The target was a TfoX N-terminal domain-containing protein: MSLSPDYQEFLAELFEPMGGVRFRKMFGGAGVFRQGLNFAVVADDTLYFKADETTFRDFDDEDCGPFVYSTDPYKAMTGYRLAPERLYDAPDDFTTWARKAFAVAMRADLKKPPAKRKFTG

The starting antibody Fv, with its heavy (HC) and light (LC) chains each numbered sequentially, was: VH: QVQLVQSGAEVKKPGASVKVSCKASGYTFNFKSIHWVRQAPGQGLEWMGYIMTSFGVAKYNEKFKGKATMTSDTSASTAYMELSSLRSDDTAVYYCARYNPADGGAFAYWGQGTTVTVSS VL: DIVMTQSPSTLSASVGDRVTITCKASQSIDDALAWYQQKPGKAPKLLISDADTLESGVPSRFSGSGSGTEFTLTISSLQPDDFATYFCQQYESAEYTFGQGTKLEIK

Modelled complex:
Amino acid sequence: MSLSPDYQEFLAELFEPMGGVRFRKMFGGAGVFRQGLNFAVVADDTLYFKADETTFRDFDDEDCGPFVYSTDPYKAMTGYRLAPERLYDAPDDFTTWARKAFAVAMRADLKKPPAKRKFTG
Amino acid sequence: QVQLVQSGAEVKKPGASVKVSCKASGYTFNFKSIHWVRQAPGQGLEWMGYIMTSFGVAKYNEKFKGKATMTSDTSASTAYMELSSLRSDDTAVYYCARYNPADGGAFAYWGQGTTVTVSS
Amino acid sequence: DIVMTQSPSTLSASVGDRVTITCKASQSIDDALAWYQQKPGKAPKLLISDADTLESGVPSRFSGSGSGTEFTLTISSLQPDDFATYFCQQYESAEYTFGQGTKLEIK
Repeated sequence: MSLSPDYQEFLAELFEPMGGVRFRKMFGGAGVFRQGLNFAVVADDTLYFKADETTFRDFDDEDCGPFVYSTDPYKAMTGYRLAPERLYDAPDDFTTWARKAFAVAMRADLKKPPAKRKFTG
Repeated sequence: QVQLVQSGAEVKKPGASVKVSCKASGYTFNFKSIHWVRQAPGQGLEWMGYIMTSFGVAKYNEKFKGKATMTSDTSASTAYMELSSLRSDDTAVYYCARYNPADGGAFAYWGQGTTVTVSS
Repeated sequence: DIVMTQSPSTLSASVGDRVTITCKASQSIDDALAWYQQKPGKAPKLLISDADTLESGVPSRFSGSGSGTEFTLTISSLQPDDFATYFCQQYESAEYTFGQGTKLEIK
């Protein structure tokens, strides 16, 4: 997984309205974090939003599939979905989808025992 | 190397407007928001807002809505901030700044500042 | 808004002294904190990002620490060039805020 400096700057501008978004190395690639929660990942200069049963339909309607990190054997992170390409030209829509991905991360964190939660806000 | 060069000092009367420019060089201007920060005499720093240079979309600190208008001209690699209906308490140094995403949102690059003086 | 409170407001010290400046956030900002140095008539200069990461070209006598709500900037051995005003800034929220500043003066 990789995140080029140019792609990081591209995404950073799109994430600005959300606020507090940080990129950190994660398993040889990059994770996208806010308030201690991972809500997106970047692999090979491609953005994937965290998703769950409340948001999968939004991605399915855009033909945006899971993050596949191995094809032999086949392995995917079904909790992360390709960000629709159209969002890169639509900053208000990008922010809406990013906030939904953060809400997914919040729900996942709240399912953890209090001592294991990562939310810092 | 990254540089932000601002327009020169301005002296204005109350009720006038002023437009400060911030010309960027040493990097690709698109996809790098330009932030504006003010510093009144003897005071601290206040974040005013930013312009998303790729989209021409500005976001403002609530305190400065209606006072400041932030724009950009991609073909000139220049961001602008216009202050309207100037009052004496708008007297300050105004900085443009840009963060480096590798620094987590900290402002790594600053213009030299533009002094705006509003006096009758 | 997240209020950033610096202490002390003014600090008098001599060349060679070890000094510490404190910044307190009104709510947790994780490690989303920067320290800036500003000299009269000049733009702020970034010293430290993410609470403890020293910026390239900044002398190693500067260090930062902290997380959550309390943060410190330490200068291990003051040099003449270090007499300036220092600001902290949070960037955890979209409404960025700065501390009120700490003026470091020669004793």

All structures and binding outcomes here were computed, and none was measured.

The first trial introduced LC D30F, and predicted affinity for the target improved. In CDR-L1, Asp30 had rested against the target's Thr120, whereas Phe30 lay against the target's Gln35. An aromatic ring can cover the flat face of a glutamine amide and sheds water more easily than a carboxylate, which may explain the gain. The mutation was carried forward.

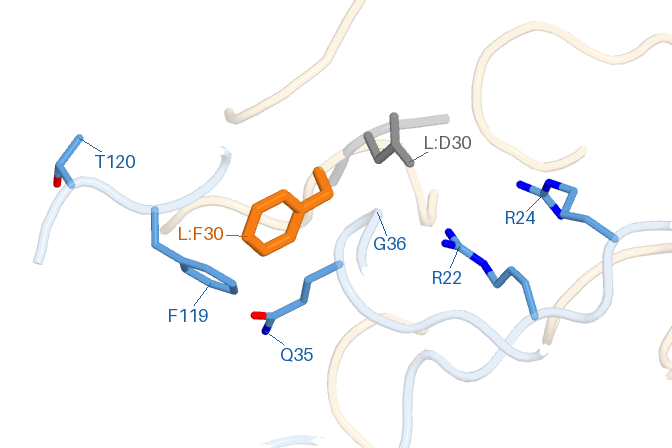
LC D30F, with the old side chain in gray, the new one in orange and target residues, including Gln35, Phe119 and Thr120, in blue. Only one of the repeated predictions is pictured each time, with dashes for its possible hydrogen bonds; the text counts only contacts that most of the models share.

With HC A102W added, the modelled association seemed to improve greatly. Ala102, in CDR-H3, had made no steady contact. Trp102 hydrogen-bonded to the target's Gln8 and spread over that residue, Phe23, Arg24 and Lys25, while neighboring HC Pro101 also reached Phe23. The broad indole probably covered surface that a methyl group could not, including the hydrocarbon stems of arginine and lysine. This double mutant became the best design so far.

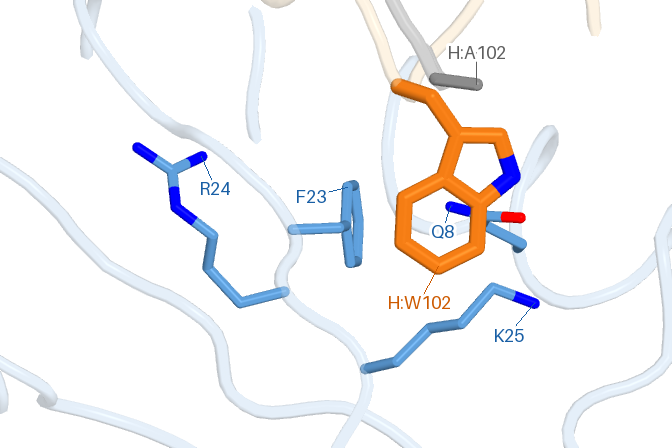
HC A102W with the target's Gln8, Phe23, Arg24 and Lys25.

The next variant carried HC F31Y, and the computed verdict was neutral for binding. Either ring at this CDR-H1 position leaned on the target's Phe10, and the added hydroxyl found no hydrogen-bond partner on the target. HC Phe31 stayed.

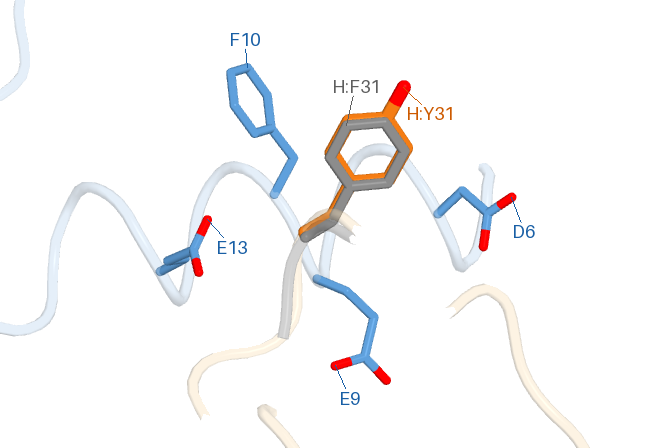
HC F31Y with the target's Asp6, Glu9, Phe10 and Glu13.

For HC S33D, predicted affinity declined steeply from the best design so far. Ser33, in CDR-H1, had hydrogen-bonded to the target's Glu13 and Glu16. Aspartate put a negative charge beside those glutamates, and HC Tyr99 also lost its hydrogen bonds to Glu16 and the target's Ala12 backbone. Trading a hydroxyl donor for a repelling carboxylate was the likely cause, and serine was retained.

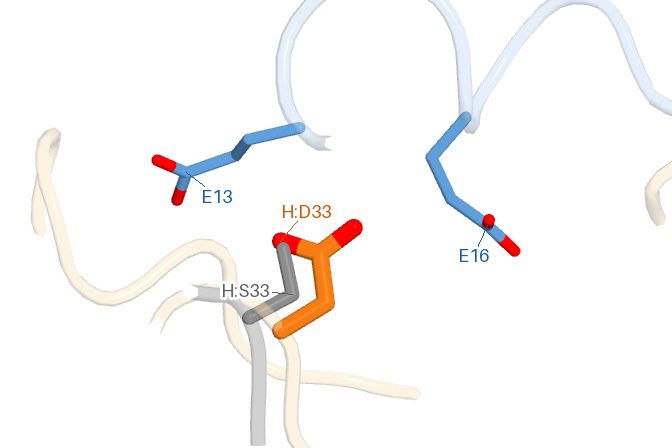
HC S33D beside the target's Glu13 and Glu16.

In the LC F30D variant, modelled binding was weaker than in the best design so far. By now Phe30 lay against the target's Phe119 as well as Gln35, but the restored aspartate only grazed Gln35 and Gly36. Some HC contacts also disappeared, including that of Trp102 with the target's Arg24. The ring apparently still mattered with the tryptophan present, and it was kept.

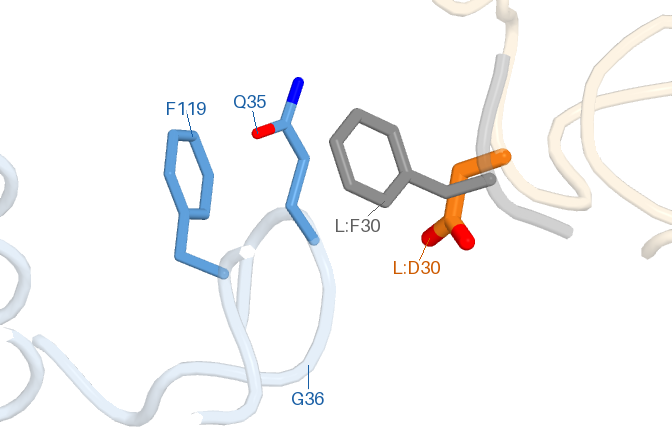
LC F30D with the target's Gln35, Gly36 and Phe119.

HC P101K was a probable impairment to binding, according to the prediction. Pro101, in CDR-H3, had nestled among the target's Gln8, Glu9, Ala12 and Phe23. Lysine held no stable contact, and the salt bridge from HC Arg98 to Glu9 was lost. A flexible, charged side chain may have preferred solvent to this partly nonpolar patch, despite the nearby acid. Proline remained.

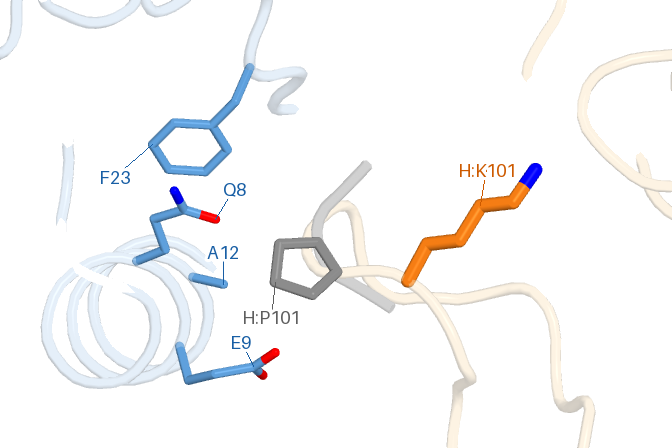
HC P101K with the target's Gln8, Glu9, Ala12 and Phe23.

After LC F30Q, computed affinity for the target was sharply reduced. Glutamine touched the target's Thr120 instead of Gln35 and Phe119, and HC Tyr99 came away from the target's Ala12. A neutral polar group seemed no substitute for the ring, although the contacts did not explain why it fared worse than aspartate. The mutation was dropped.

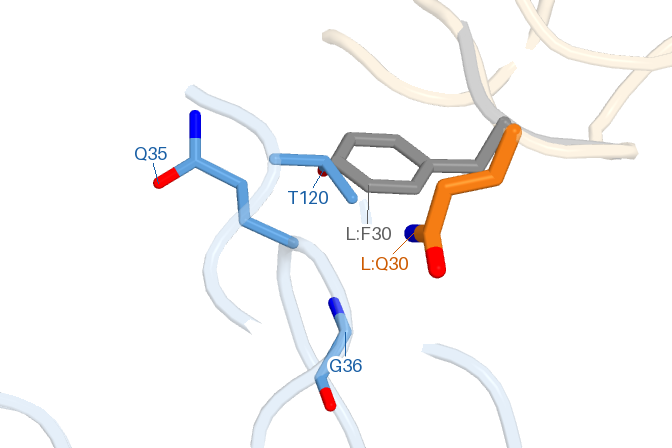
LC F30Q, with the old binder laid onto the new pose, near the target's Gln35, Gly36 and Thr120.

With LC D50G, the predicted association seemed to hold. Asp50, in CDR-L2, had formed salt bridges with the target's Arg22 and Arg24, while glycine merely brushed Arg22. However, new backbone hydrogen bonds joined HC Trp102 to the target's Phe23 and HC Gly104 to its Val21. These may have offset the loss, or the bridges may have been worth little, as is common near solvent. Aspartate stayed.

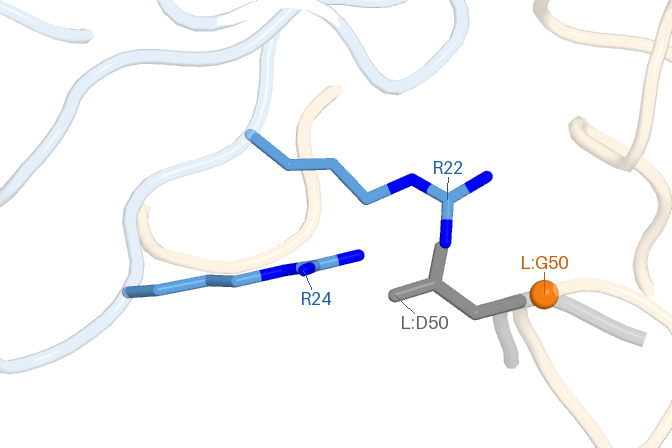
LC D50G beside the target's Arg22 and Arg24.

For the HC P101L variant, the modelled verdict was neutral for binding. Leucine preserved proline's contacts with the target's Gln8 and Phe23, though not those with Glu9 and Ala12. Set beside the lysine result, this suggested that nonpolar contact mattered more than proline's rigid ring. Leucine was not adopted.

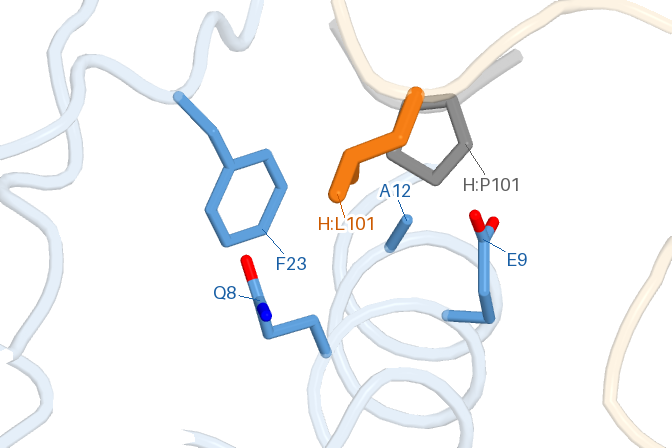
HC P101L with the target's Gln8, Glu9, Ala12 and Phe23.

HC S33E brought a large decline in predicted affinity from the best design so far. The variant could not be placed reliably on the target, so its contacts were unknown. As with aspartate, repulsion plausibly replaced serine's hydrogen bonds to the target's Glu13 and Glu16. The mutation was discarded.

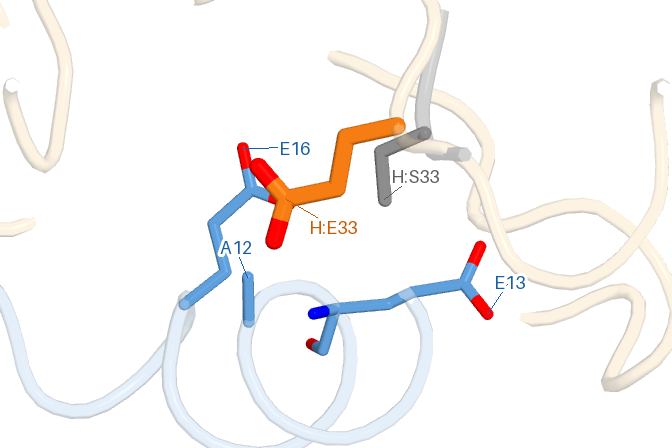
HC S33E, laid onto the earlier design's pose, with the target's Ala12, Glu13 and Glu16.

In the HC P101I variant, computed binding was about as strong as in the best design so far. Isoleucine met the target's Gln8, Glu9, Ala12 and Phe23 just as proline had, although HC Trp102 lost its hydrogen bond to Gln8. Another aliphatic side chain thus appeared adequate but offered no advantage, and proline was kept.

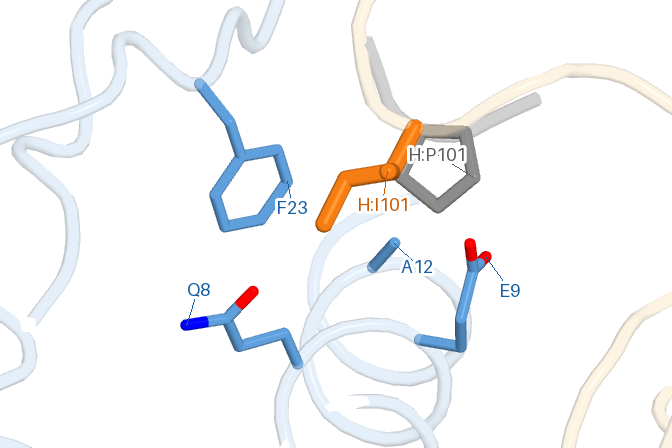
HC P101I among the target's Gln8, Glu9, Ala12 and Phe23.

LC F30L was predicted to be a likely setback for binding. Leucine still reached the target's Gln35 but missed Phe119, and LC Asp50 lost its salt bridge to the target's Arg24. Hydrophobicity alone seemed insufficient here, perhaps because spanning Gln35 and Phe119 took a longer, flatter side chain. Phenylalanine stayed.

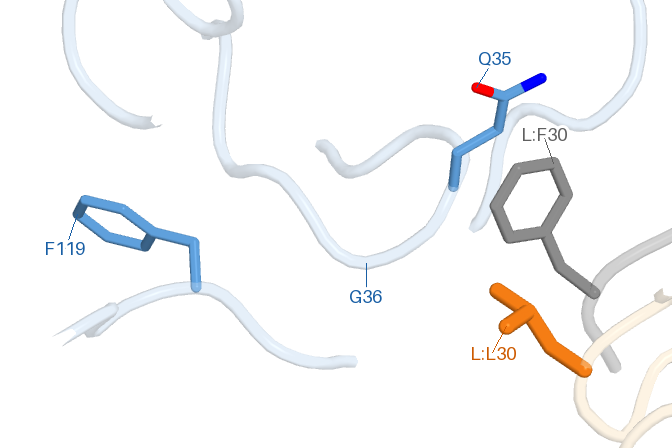
LC F30L with the target's Gln35, Gly36 and Phe119.

After HC G104S, modelled affinity was essentially unchanged. Gly104, in CDR-H3, had only skimmed the target's Val21 and Arg22, and serine made no lasting contact, while other contacts came and went. The small polar side chain apparently added nothing useful and was not carried forward.

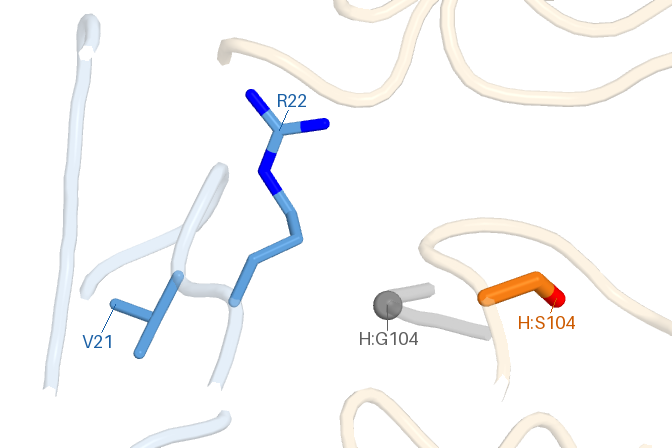
HC G104S near the target's Val21 and Arg22.

With LC E92N, the computed association appeared to hold steady. Glu92, in CDR-L3, had made a salt bridge to the target's Arg34 and hydrogen bonds to its Gln35 and Gly20 backbone. Asparagine lost the bridge and the Gly20 bond, but kept the Gln35 bond and engaged Arg34 through a backbone hydrogen bond. The charge therefore seemed dispensable, though glutamate was retained.

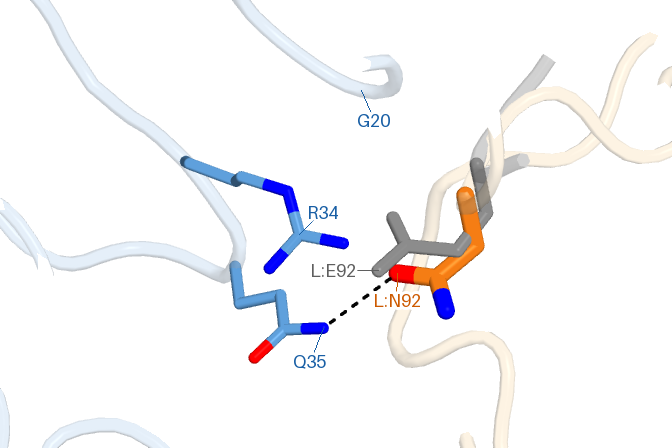
LC E92N with the target's Gly20, Arg34 and Gln35.

The next variant carried HC G104I, and the predicted verdict was stabilizing for binding. Where glycine had hardly reached the target, isoleucine settled against its Ala12, Glu16 and Val21 and formed a main-chain hydrogen bond with Val21. HC Trp102 gained backbone hydrogen bonds to the target's Phe23 and Arg24, although HC Ser33 lost its bond to Glu16. Unlike serine, the bulky nonpolar side chain probably filled a gap between the target's helix and strand and steadied the loop. The mutation joined the best design so far.

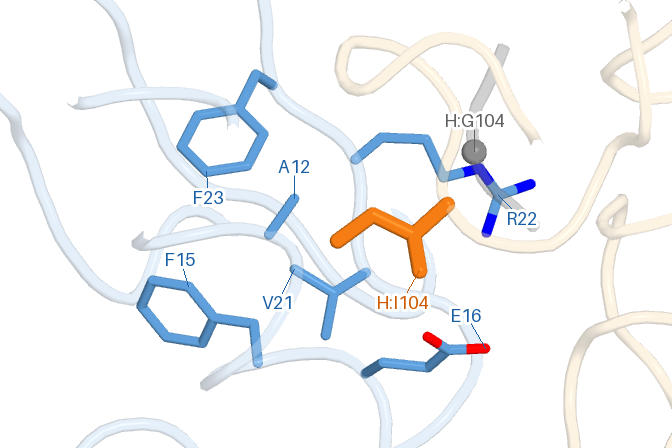
HC G104I with the target's Ala12, Phe15, Glu16, Val21, Arg22 and Phe23.

For HC N30R, predicted affinity showed no real departure from the best design so far. Asparagine and arginine at this CDR-H1 position both rested against the target's Glu9, but no salt bridge formed, and HC Phe55 lost contact with the target's Asp89. Merely placing opposite charges near each other seemed insufficient, and asparagine remained.

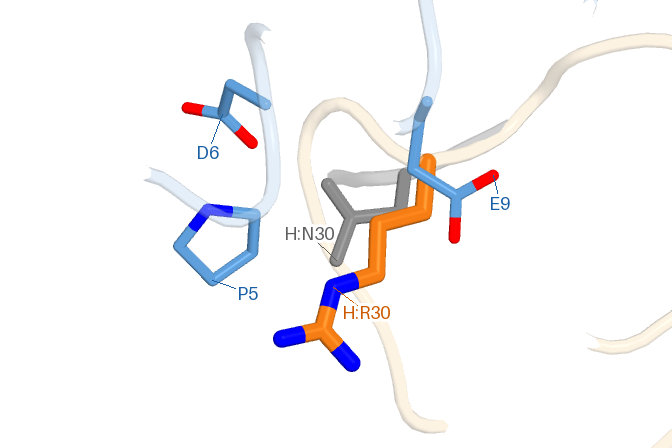
HC N30R near the target's Pro5, Asp6 and Glu9.

The best design overall combined LC D30F, HC A102W and HC G104I. It had a confidently modelled interface and was predicted to bind far better than the start.

Its sequence was: VH: QVQLVQSGAEVKKPGASVKVSCKASGYTFNFKSIHWVRQAPGQGLEWMGYIMTSFGVAKYNEKFKGKATMTSDTSASTAYMELSSLRSDDTAVYYCARYNPWDIGAFAYWGQGTTVTVSS VL: DIVMTQSPSTLSASVGDRVTITCKASQSIFDALAWYQQKPGKAPKLLISDADTLESGVPSRFSGSGSGTEFTLTISSLQPDDFATYFCQQYESAEYTFGQGTKLEIK

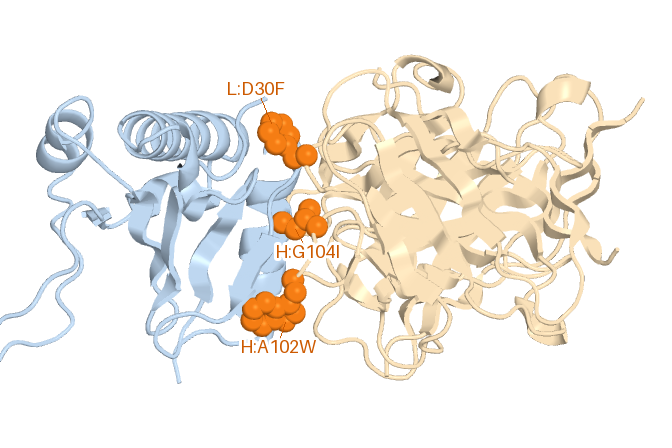
The whole final complex, with the target in pale blue, the binder in pale orange and the side chains from LC D30F, HC A102W and HC G104I as orange spheres.

The predictions favored aromatic or nonpolar bulk where the binder had made little contact. That meant tryptophan at HC 102 against the target's Gln8 and Phe23 to Lys25, isoleucine at HC 104 against its Ala12, Glu16 and Val21, and phenylalanine at LC 30 against its Gln35 and Phe119. They also favored keeping a small hydrogen-bond donor, serine, at HC 33 facing the target's acidic helix, and proline or an aliphatic residue at HC 101. The salt bridges from LC 50 and LC 92 could each be given up at little predicted cost. The choices to avoid were an acid at HC 33, lysine at HC 101, and aspartate, glutamine or leucine in place of the ring at LC 30.